The target is a metallophosphoesterase from Absicoccus. The site is made mostly of loops, with small contributions from helices and a strand, and it mixes acidic side chains with nonpolar ones. The binder is a 121-residue nanobody (VHH).

Target sequence: MTRILVISDIESPALWNATSFRQMHPIDLILSCGDLHASYLEYLVTMFSRPLYYVHGNHDLGKEPEGCICLDDDIIQTHGLRIAGLGGAFGLYEQAWLFDEKEMEKRIKKLRRKIRKQKGIDIFVSHAPCMGYGDLEDMMHQGFACFNDFLDQYHPAYMFYGHCHLEYGSFERVRHHPSGTTLINGYGYTIVEI

Starting nanobody sequence: QVQLQESGGGLVQPGGSLRLSCAASGFTFSDYALSWVRQAPGEGREWVSSIYPYRGYTWYADSVKGRFTIARDNVKNTLYLLMDSLKSDDTAVYYCAKGSGVNDVSGLRYWGQGTQVTVSS

A model of the two together, with the target as the first chain:
């Protein structure tokens, strides 16, 4: 079994005491869904002494985190898992990590070639949600329709995402997609056993 | 404050057509996704269709795909549901709703009063 620490969007006080956290929760790897400061990711990769893979959120315009591995537009194998990543959020402004549907479709097209070489995917990591599954009604938090098609094509066991902040009593952290994929919002942190 | 008011329901024969309207106020209409949901007697709420703000992306439940068309008029702040080829199974109270989650009624926070659609021979 692989224990994954999934993080996104907001720093969690529980993780600031990583020694105590590690004793209660043995972690094999860390997956970040974006919009976390580079210094926070650098702290976590150092204190947990475990691999940390990340995608960019729409606010991640600064320094890249040292010691962490970017998953954007790529697929990797670790712990017997094939993990692919597509960061960024929906947006119409020209910024590094804002994309419209057509731009995201182009990124998926390129990623499909890499997925074929790996003969499939087990986990999809994004910043933005699927359209209709964990997004919000405002344009800034609109999900991607092309992510639904991607899940229907590849059927990963899990998709981890962020962007849409879980408020007290507002959103379900875990959702089930028609593709059979389990969707998990990584806001703050959550631990997933696979 | 968000207000949604449906109209256009009525009694129709099978195979008939109706257009539902939803007048919206209290928010910047063009910036938000909106949905139609229906509830048949004794049933739970069933998501019917949603329309997103930019480029008018539309989504439909399988039960209505090809027969219903969702549309919006951002000048009049009005959401529409054009219903064709109506069946008895379409009999329900139809609601206009605003909130998160296409195809997911649990995230819809604002609802209209509803308009009755009855399809009977």
């Amino acid at each position: 079994m692989t224990r994954i620490l999934v993080i996104s969007d907001i720093e969690s006080p529980a993780l600031w005491n990583a020694t105590s956290f590690r004793q209660m929760h043995p972690i094999d790897l860390i997956l970040s869904c974006g919009d976390l400061h580079a210094s926070y990711l650098e702290y976590l990769v150092t204190m947990f002494s475990r691999p940390l893979y990340y995608v960019h959120g729409n606010h991640d315009l600064g320094k890249e985190p040292e010691g962490c591995i970017c998953l954007d537009d790529d697929i990797i194998q670790t712990h017997g898992l094939r993990i692919a990543g597509l960061g960024g959020a929906f947006g119409l402004y020209e910024q590094a990590w804002l994309f419209d549907e057509k731009e995201m479709e182009k990124r998926i097209k390129k990623l499909r070639r890499k997925i074929r070489k790996q003969k499939g995917i087990d986990i999809f990591v994004s910043h933005a949600p699927c359209m209709g599954y964990g997004d919000l009604e405002d344009m800034m938090h609109q999900g991607f329709a092309c992510f639904n098609d991607f899940l229907d094509q590849y059927h990963p066991a899990y998709m981890f995402y962020g962007h849409c902040h879980l408020e007290y009593g507002s959103f379900e952290r875990v959702r089930h997609h028609p593709s059979g994929t389990t969707l998990i919002n990584g806001y703050g942190y959550t631990i997933v056993e696979i | 404050q968000v207000q949604l008011q449906e109209s256009g329901g009525g009694l129709v024969q099978p195979g008939g057509s109706l257009r539902l309207s939803c007048a919206a106020s209290g928010f910047t209409f063009s910036d938000y996704a909106l949905s139609w949901v229906r509830q048949a007697p004794g049933e739970g709420r069933e998501w019917v269709s949603s329309i997103y703000p930019y480029r008018g992306y539309t989504w439909y439940a399988d039960s209505v795909k090809g027969r219903f068309t969702i549309a919006r008029d951002n000048v009049k702040n009005t959401l529409y549901l054009l219903m064709d080829s109506l069946k008895s199974d379409d009999t329900a109270v139809y609601y206009c709703a605003k909130g998160s989650g296409v195809n997911d009624v649990s995230g819809l926070r604002y609802w209209g009063q509803g308009t009755q659609v009855t399809v009977s021979s």

All structures and binding effects described here are computed, not measured. Residues are numbered sequentially along each chain, not by an antibody scheme. Each design is made from, and compared with, the best one so far, called the reference. At the outset this is the starting nanobody, whose three CDRs all meet the target loop running from Met131 to Gln142.

V102P has the predicted effect of sharply lowering affinity. In the reference, Val102 of CDR3 rests against target Gly132, whereas the proline design has no reliable bound arrangement. Proline restricts the backbone and lacks an amide hydrogen, either of which may keep CDR3 from fitting along the target loop. Valine stays.

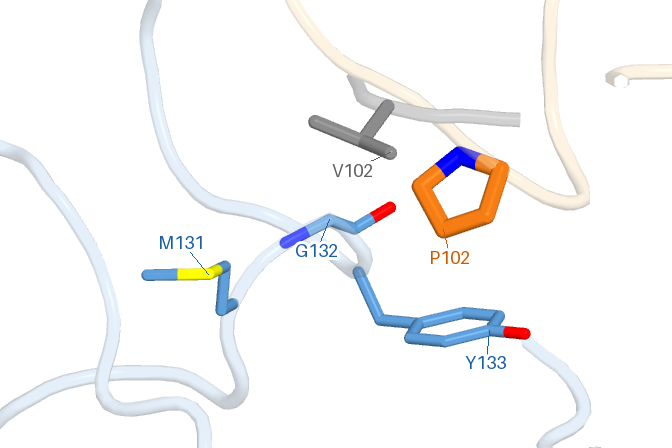
V102P beside target Met131, Gly132 and Tyr133, with the old side chain in gray, the new one in orange and target residues in blue. Only one of the repeated predictions is pictured each time, with dashes for its possible hydrogen bonds; the text counts only contacts that most of the models share.

Consider N103D, which is predicted to hurt binding. Asn103 of CDR3 lies against target Tyr133 and hydrogen bonds to it. Aspartate has nearly the same shape, but trades a hydrogen-bond donor for a negative charge. That may suit this acidic site poorly, although the design cannot be placed firmly enough to tell. The reference is unchanged.

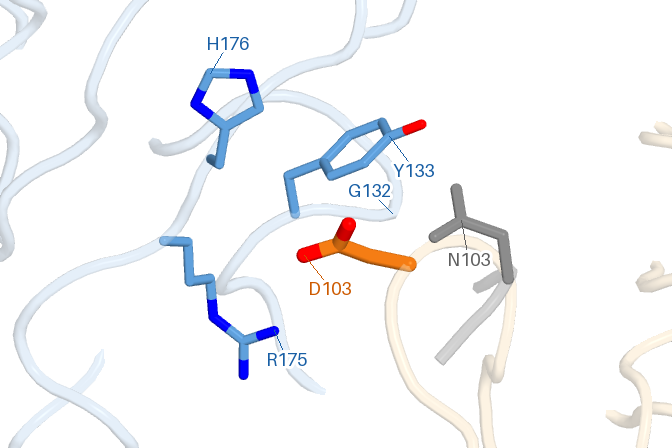
N103D laid onto the reference pose, with target Gly132, Tyr133, Arg175 and His176.

With V102E in place, the nanobody is expected to underperform the reference. Glutamate puts a charge where the CDR3 valine touches target Gly132, and no dependable pose emerges. Together with the proline result, this suggests a preference for an uncharged residue with an ordinary backbone, so Val102 is retained.

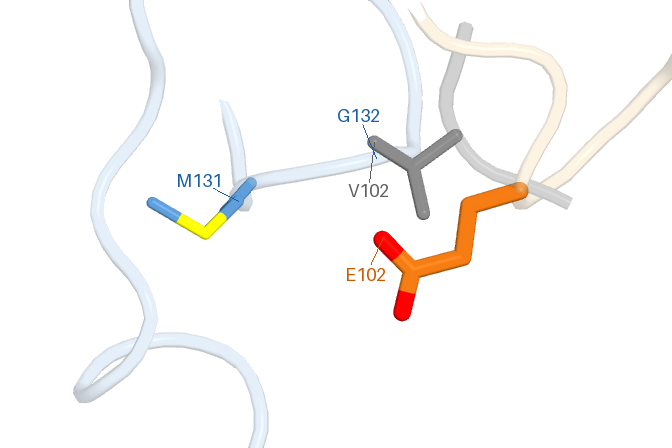
V102E superimposed on the reference pose, near target Met131 and Gly132.

Put simply, Y52S makes the modelled nanobody hold the target far less tightly. Tyr52 of CDR2 nestles among target Met131, Asp135 and Gln142, and hydrogen bonds to Asp135 and the backbone of Gly132. The serine design has no trustworthy pose. Serine keeps a hydroxyl but is probably too short to reach those partners or fill the space left by the ring. Tyrosine is kept.

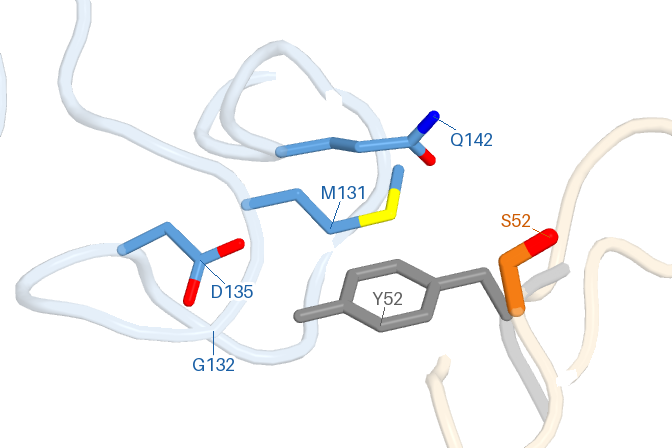
Y52S laid onto the reference pose, with target Met131, Gly132, Asp135 and Gln142.

The computed effect of D31L is to raise affinity. Position 31 of CDR1 forms a main-chain hydrogen bond with the backbone of target Met139 both before and after, so the contacts do not explain the gain. One possibility is that it helps to remove a negative charge near target Glu137 and Asp138. This design becomes the reference.

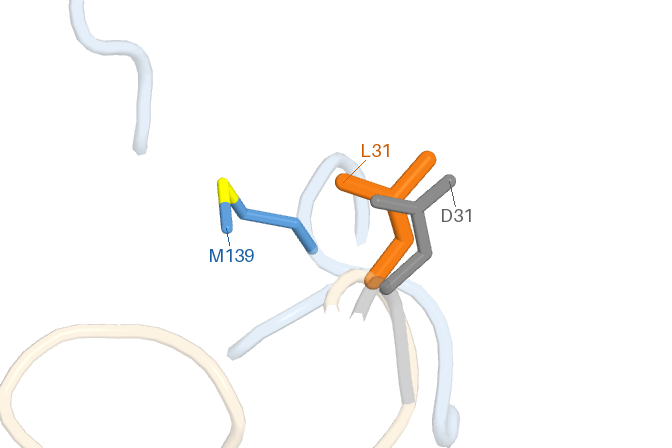
D31L next to target Met139.

Next is S100D, predicted to hurt binding severely. In the current reference, Ser100 of CDR3 touches target Leu136 and hydrogen bonds to both the side chain and the backbone of target Asp135. An aspartate here would face another carboxylate, making repulsion a likely cause, though its bound position is uncertain. The substitution is dropped.

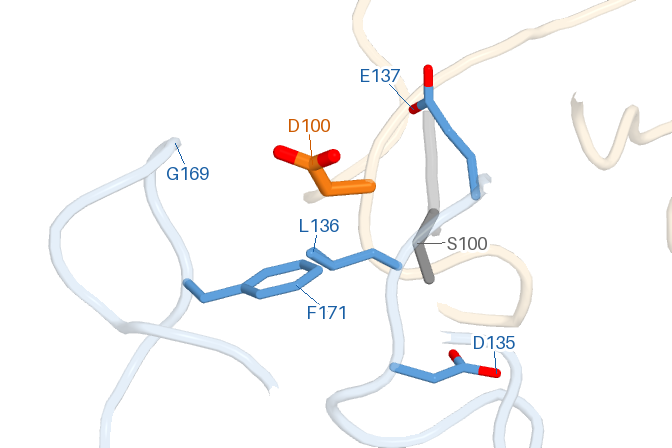
S100D among target Asp135, Leu136, Glu137, Gly169 and Phe171.

Carrying D104E, the nanobody is predicted to outbind the reference. Either acid at this CDR3 position forms a salt bridge with target Arg175. Elsewhere, binder Trp59 gains contact with target Gly132 and Tyr133, and the backbone of binder Gly99 bonds to target Glu137, while binder Ser100 loses its bond to the backbone of target Asp135. The extra methylene may preserve the ion pair while letting neighboring loops settle. The reference is now D31L/D104E.

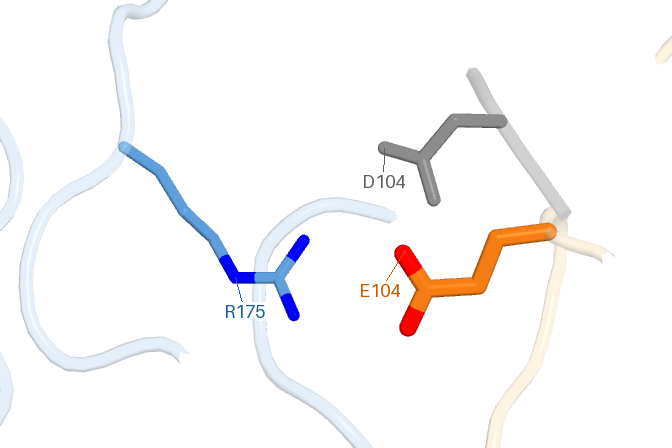
D104E opposite target Arg175.

In short, E104W leaves a much looser predicted grip on the target. Glu104 of CDR3 pairs with target Arg175, which a neutral, bulky tryptophan cannot do in the same way, and the design finds no convincing pose. Lost charge, added bulk or both may be responsible. Glutamate remains.

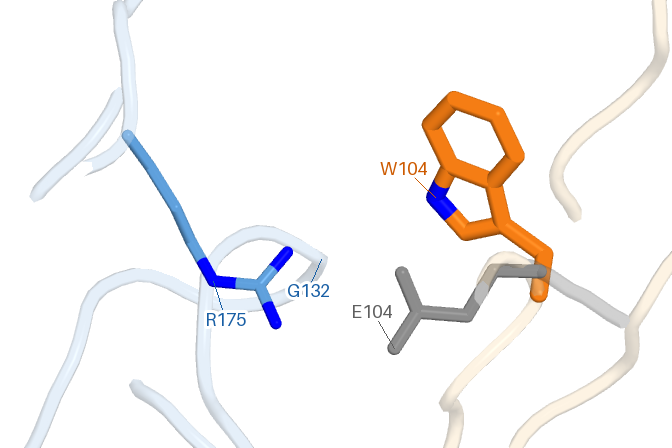
E104W overlaid on the reference pose, with target Gly132 and Arg175.

What Y54R does is lower the predicted affinity. Tyr54 of CDR2 sits on a nonpolar patch formed by target Phe90, Leu92 and Met139. Arginine still touches Phe90 and Met139, and adds a salt bridge to target Glu101 and a hydrogen bond to the backbone of target Gly143. However, the Leu92 contact disappears, as does the bond from binder Gly99 to target Glu137. The new polar contacts apparently do not make up for an aromatic ring on this patch, and Tyr54 stays.

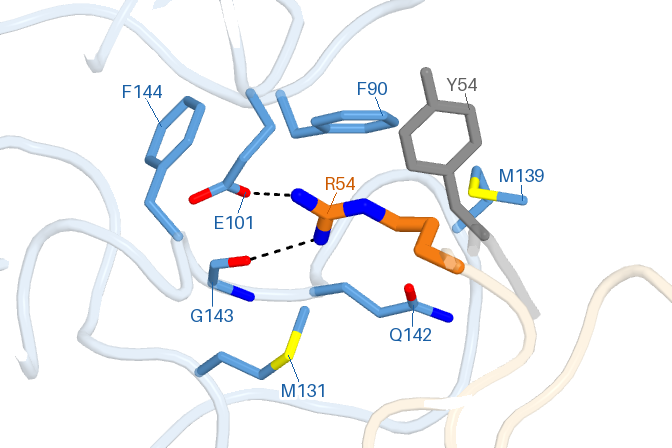
Y54R with surrounding target residues, including Phe90, Glu101, Met139 and Gly143.

Turning to G101Y, the prediction is that it helps binding. Gly101 of CDR3 has no lasting contact with the target, whereas tyrosine lies against target Gly134, Leu136 and Leu166. Next door, binder Val102 gains a main-chain hydrogen bond with the backbone of target Asp135. The ring seems to cover unused nonpolar surface and may help align the two loops. The reference becomes D31L/G101Y/D104E.

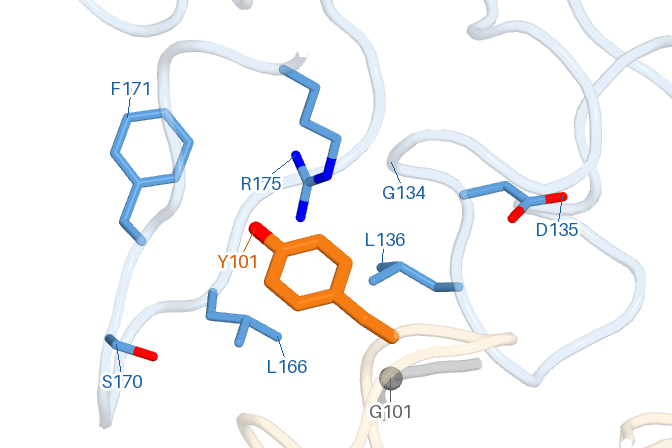
G101Y with nearby target residues, including Gly134, Asp135, Leu136 and Leu166.

With Y101R in place, computed binding falls far below that of the reference. This CDR3 position gives up target Gly134, Leu136 and Leu166, and instead touches target Phe171 and bonds to the backbone of Ser170, with its positive charge close to target Arg175. Binder Ser100 and Val102 gain contacts with target Glu137, but Val102 loses its backbone bond to target Asp135. Lost packing and charge repulsion plausibly act together. Tyr101 is retained.

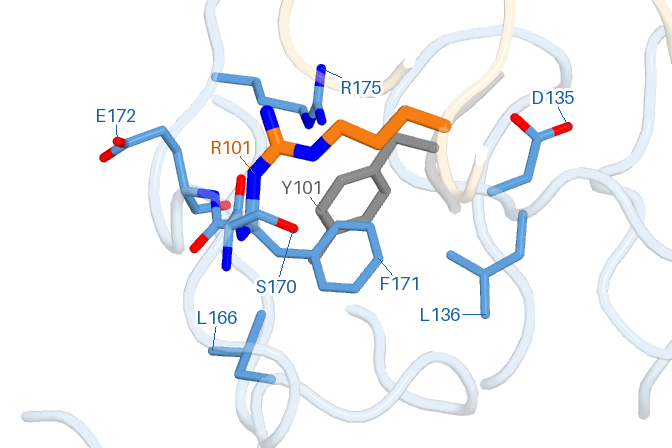
Y101R shown with target residues including Leu136, Leu166, Ser170, Phe171 and Arg175.

Simply stated, W59Y is expected to make the nanobody stick less tightly. Trp59 of CDR2 spans target Met131, Gly132 and Tyr133. Of these, tyrosine reaches only Met131, although it adds a hydrogen bond to target Asn148. The broader indole probably contributes more than that bond does, and the reference keeps tryptophan.

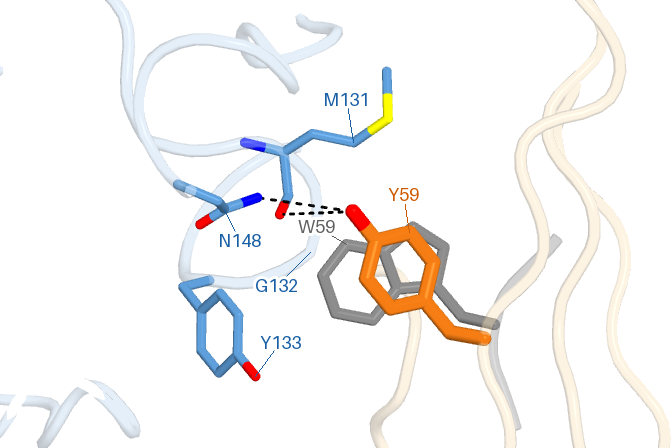
W59Y beside target Met131, Gly132, Tyr133 and Asn148.

The modelled consequence of R109S is lower affinity. Neither residue at this CDR3 position touches the target consistently, so direct contacts offer no explanation. Binder Val102 exchanges its backbone bond with target Asp135 for contact with target Glu137, which hints at an indirect effect on loop shape. Arg109 stays.

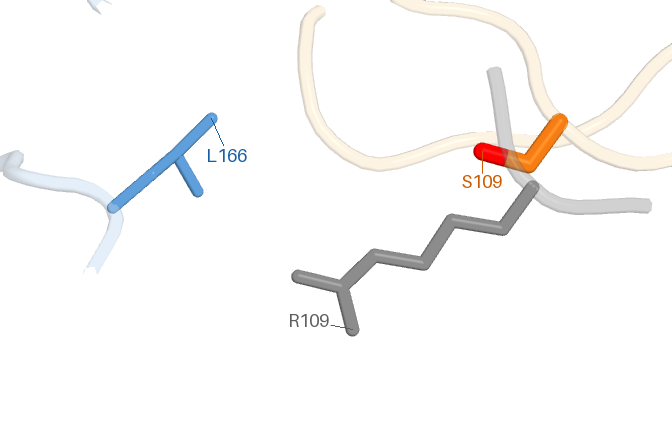
R109S with target Leu166.

As for S100R, it is predicted to hurt binding. Ser100 of CDR3 now pairs backbone to backbone with target Glu137. Arginine preserves that bond, touches target Leu136, Glu167 and Phe171, forms a salt bridge with Glu167 and bonds to the backbone of target His165. Binder Tyr101 also reaches Phe171. Yet the backbone bonds from binder Gly99 to target Glu137 and from binder Val102 to target Asp135 are lost. Accommodating the long side chain may pull CDR3 out of register, and the design is set aside.

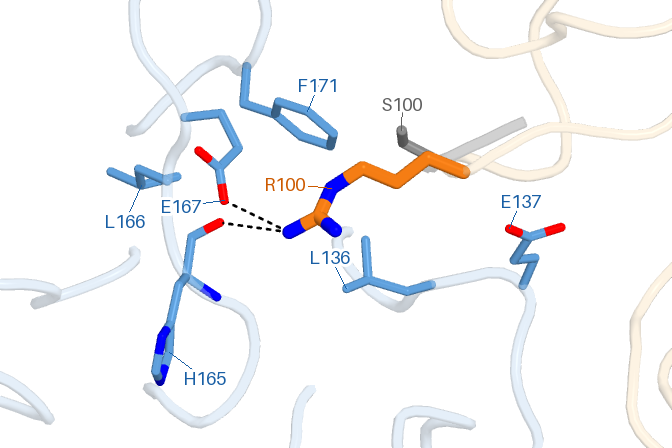
S100R among target Leu136, Glu137, His165, Leu166, Glu167 and Phe171.

With Y32D, the nanobody is expected to bind far more weakly than the reference. Tyr32 of CDR1 leans on target Glu137 and Asp138. The aspartate design cannot be positioned with confidence, but replacing a ring with a carboxylate beside these acids probably both removes packing and adds repulsion. Tyrosine is kept.

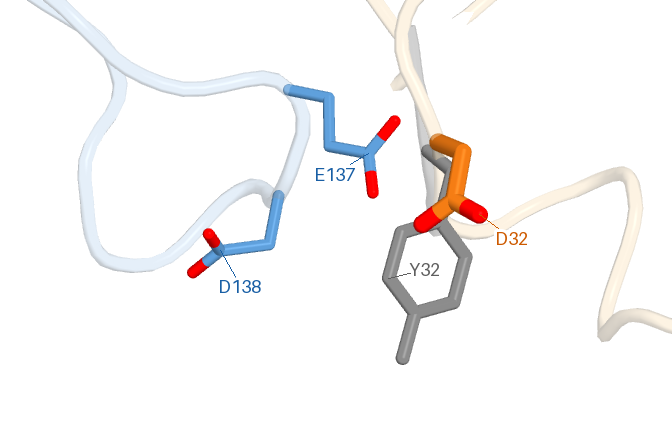
Y32D next to target Glu137 and Asp138.

In plain terms, E104D loosens the predicted hold on the target. Restoring the original CDR3 aspartate keeps the salt bridge to target Arg175 but brings its charge close to target Glu172. Binder Val102 and Asn103 lose their bonds to the backbones of target Asp135 and Gly132, respectively. This agrees with the earlier comparison of these acids and suggests that reach matters as well as charge. Glu104 remains.

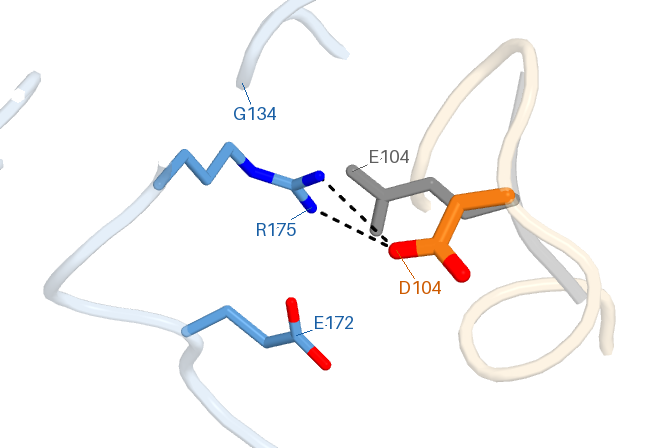
E104D with target Gly134, Glu172 and Arg175.

S100N has the computed effect of raising affinity. Asparagine keeps the CDR3 main-chain bond that serine makes with the backbone of target Glu137, while binder Asn103 loses its bond to the backbone of target Gly132. These contacts do not account for the improvement. Given the aspartate and arginine results, a compact, neutral polar residue seems to suit the position. The substitution is carried forward.

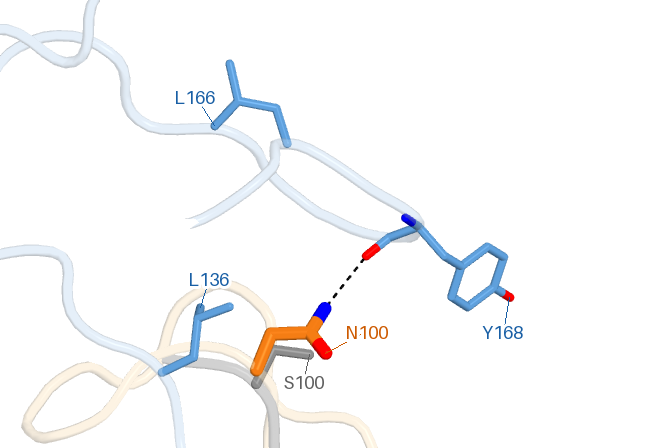
S100N near target Leu136, Leu166 and Tyr168.

The best design overall is D31L/S100N/G101Y/D104E. It is predicted to bind far better than the starting nanobody, and its interface is modelled with moderate confidence.

Final sequence: QVQLQESGGGLVQPGGSLRLSCAASGFTFSLYALSWVRQAPGEGREWVSSIYPYRGYTWYADSVKGRFTIARDNVKNTLYLLMDSLKSDDTAVYYCAKGNYVNEVSGLRYWGQGTQVTVSS

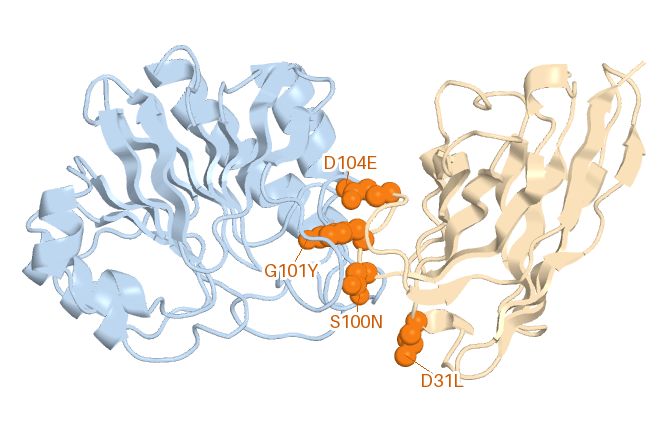
The whole final complex, with the target in pale blue, the nanobody in pale orange and the side chains that differ from the start as orange spheres.

Against this target, the predictions favor a binder that follows the Asp135 to Met139 loop with main-chain hydrogen bonds, made here by binder positions 31, 33, 99, 100 and 102. Large aromatic side chains surround that contact. Binder Tyr32 lies on target Glu137 and Asp138, binder Tyr52 and Trp59 on the loop around target Met131, binder Tyr54 on the target's Phe90 patch, and binder Tyr101 on target Leu136 and Leu166. The ion pairs join binder Lys98, which is never varied, to target Glu137, and binder position 104 to target Arg175, where glutamate is preferred to aspartate.

Elsewhere on the binder, the predictions favor leucine over aspartate at 31, asparagine at 100 and 103, valine at 102 and arginine at 109. They disfavor acids at 32, 100, 102 and 103, proline at 102, tryptophan at 104, and the smaller side chains tried at 52 and 59. Arginine at 54, 100 or 101 is also best avoided, since its new polar contacts come with the loss of ring packing or backbone hydrogen bonds.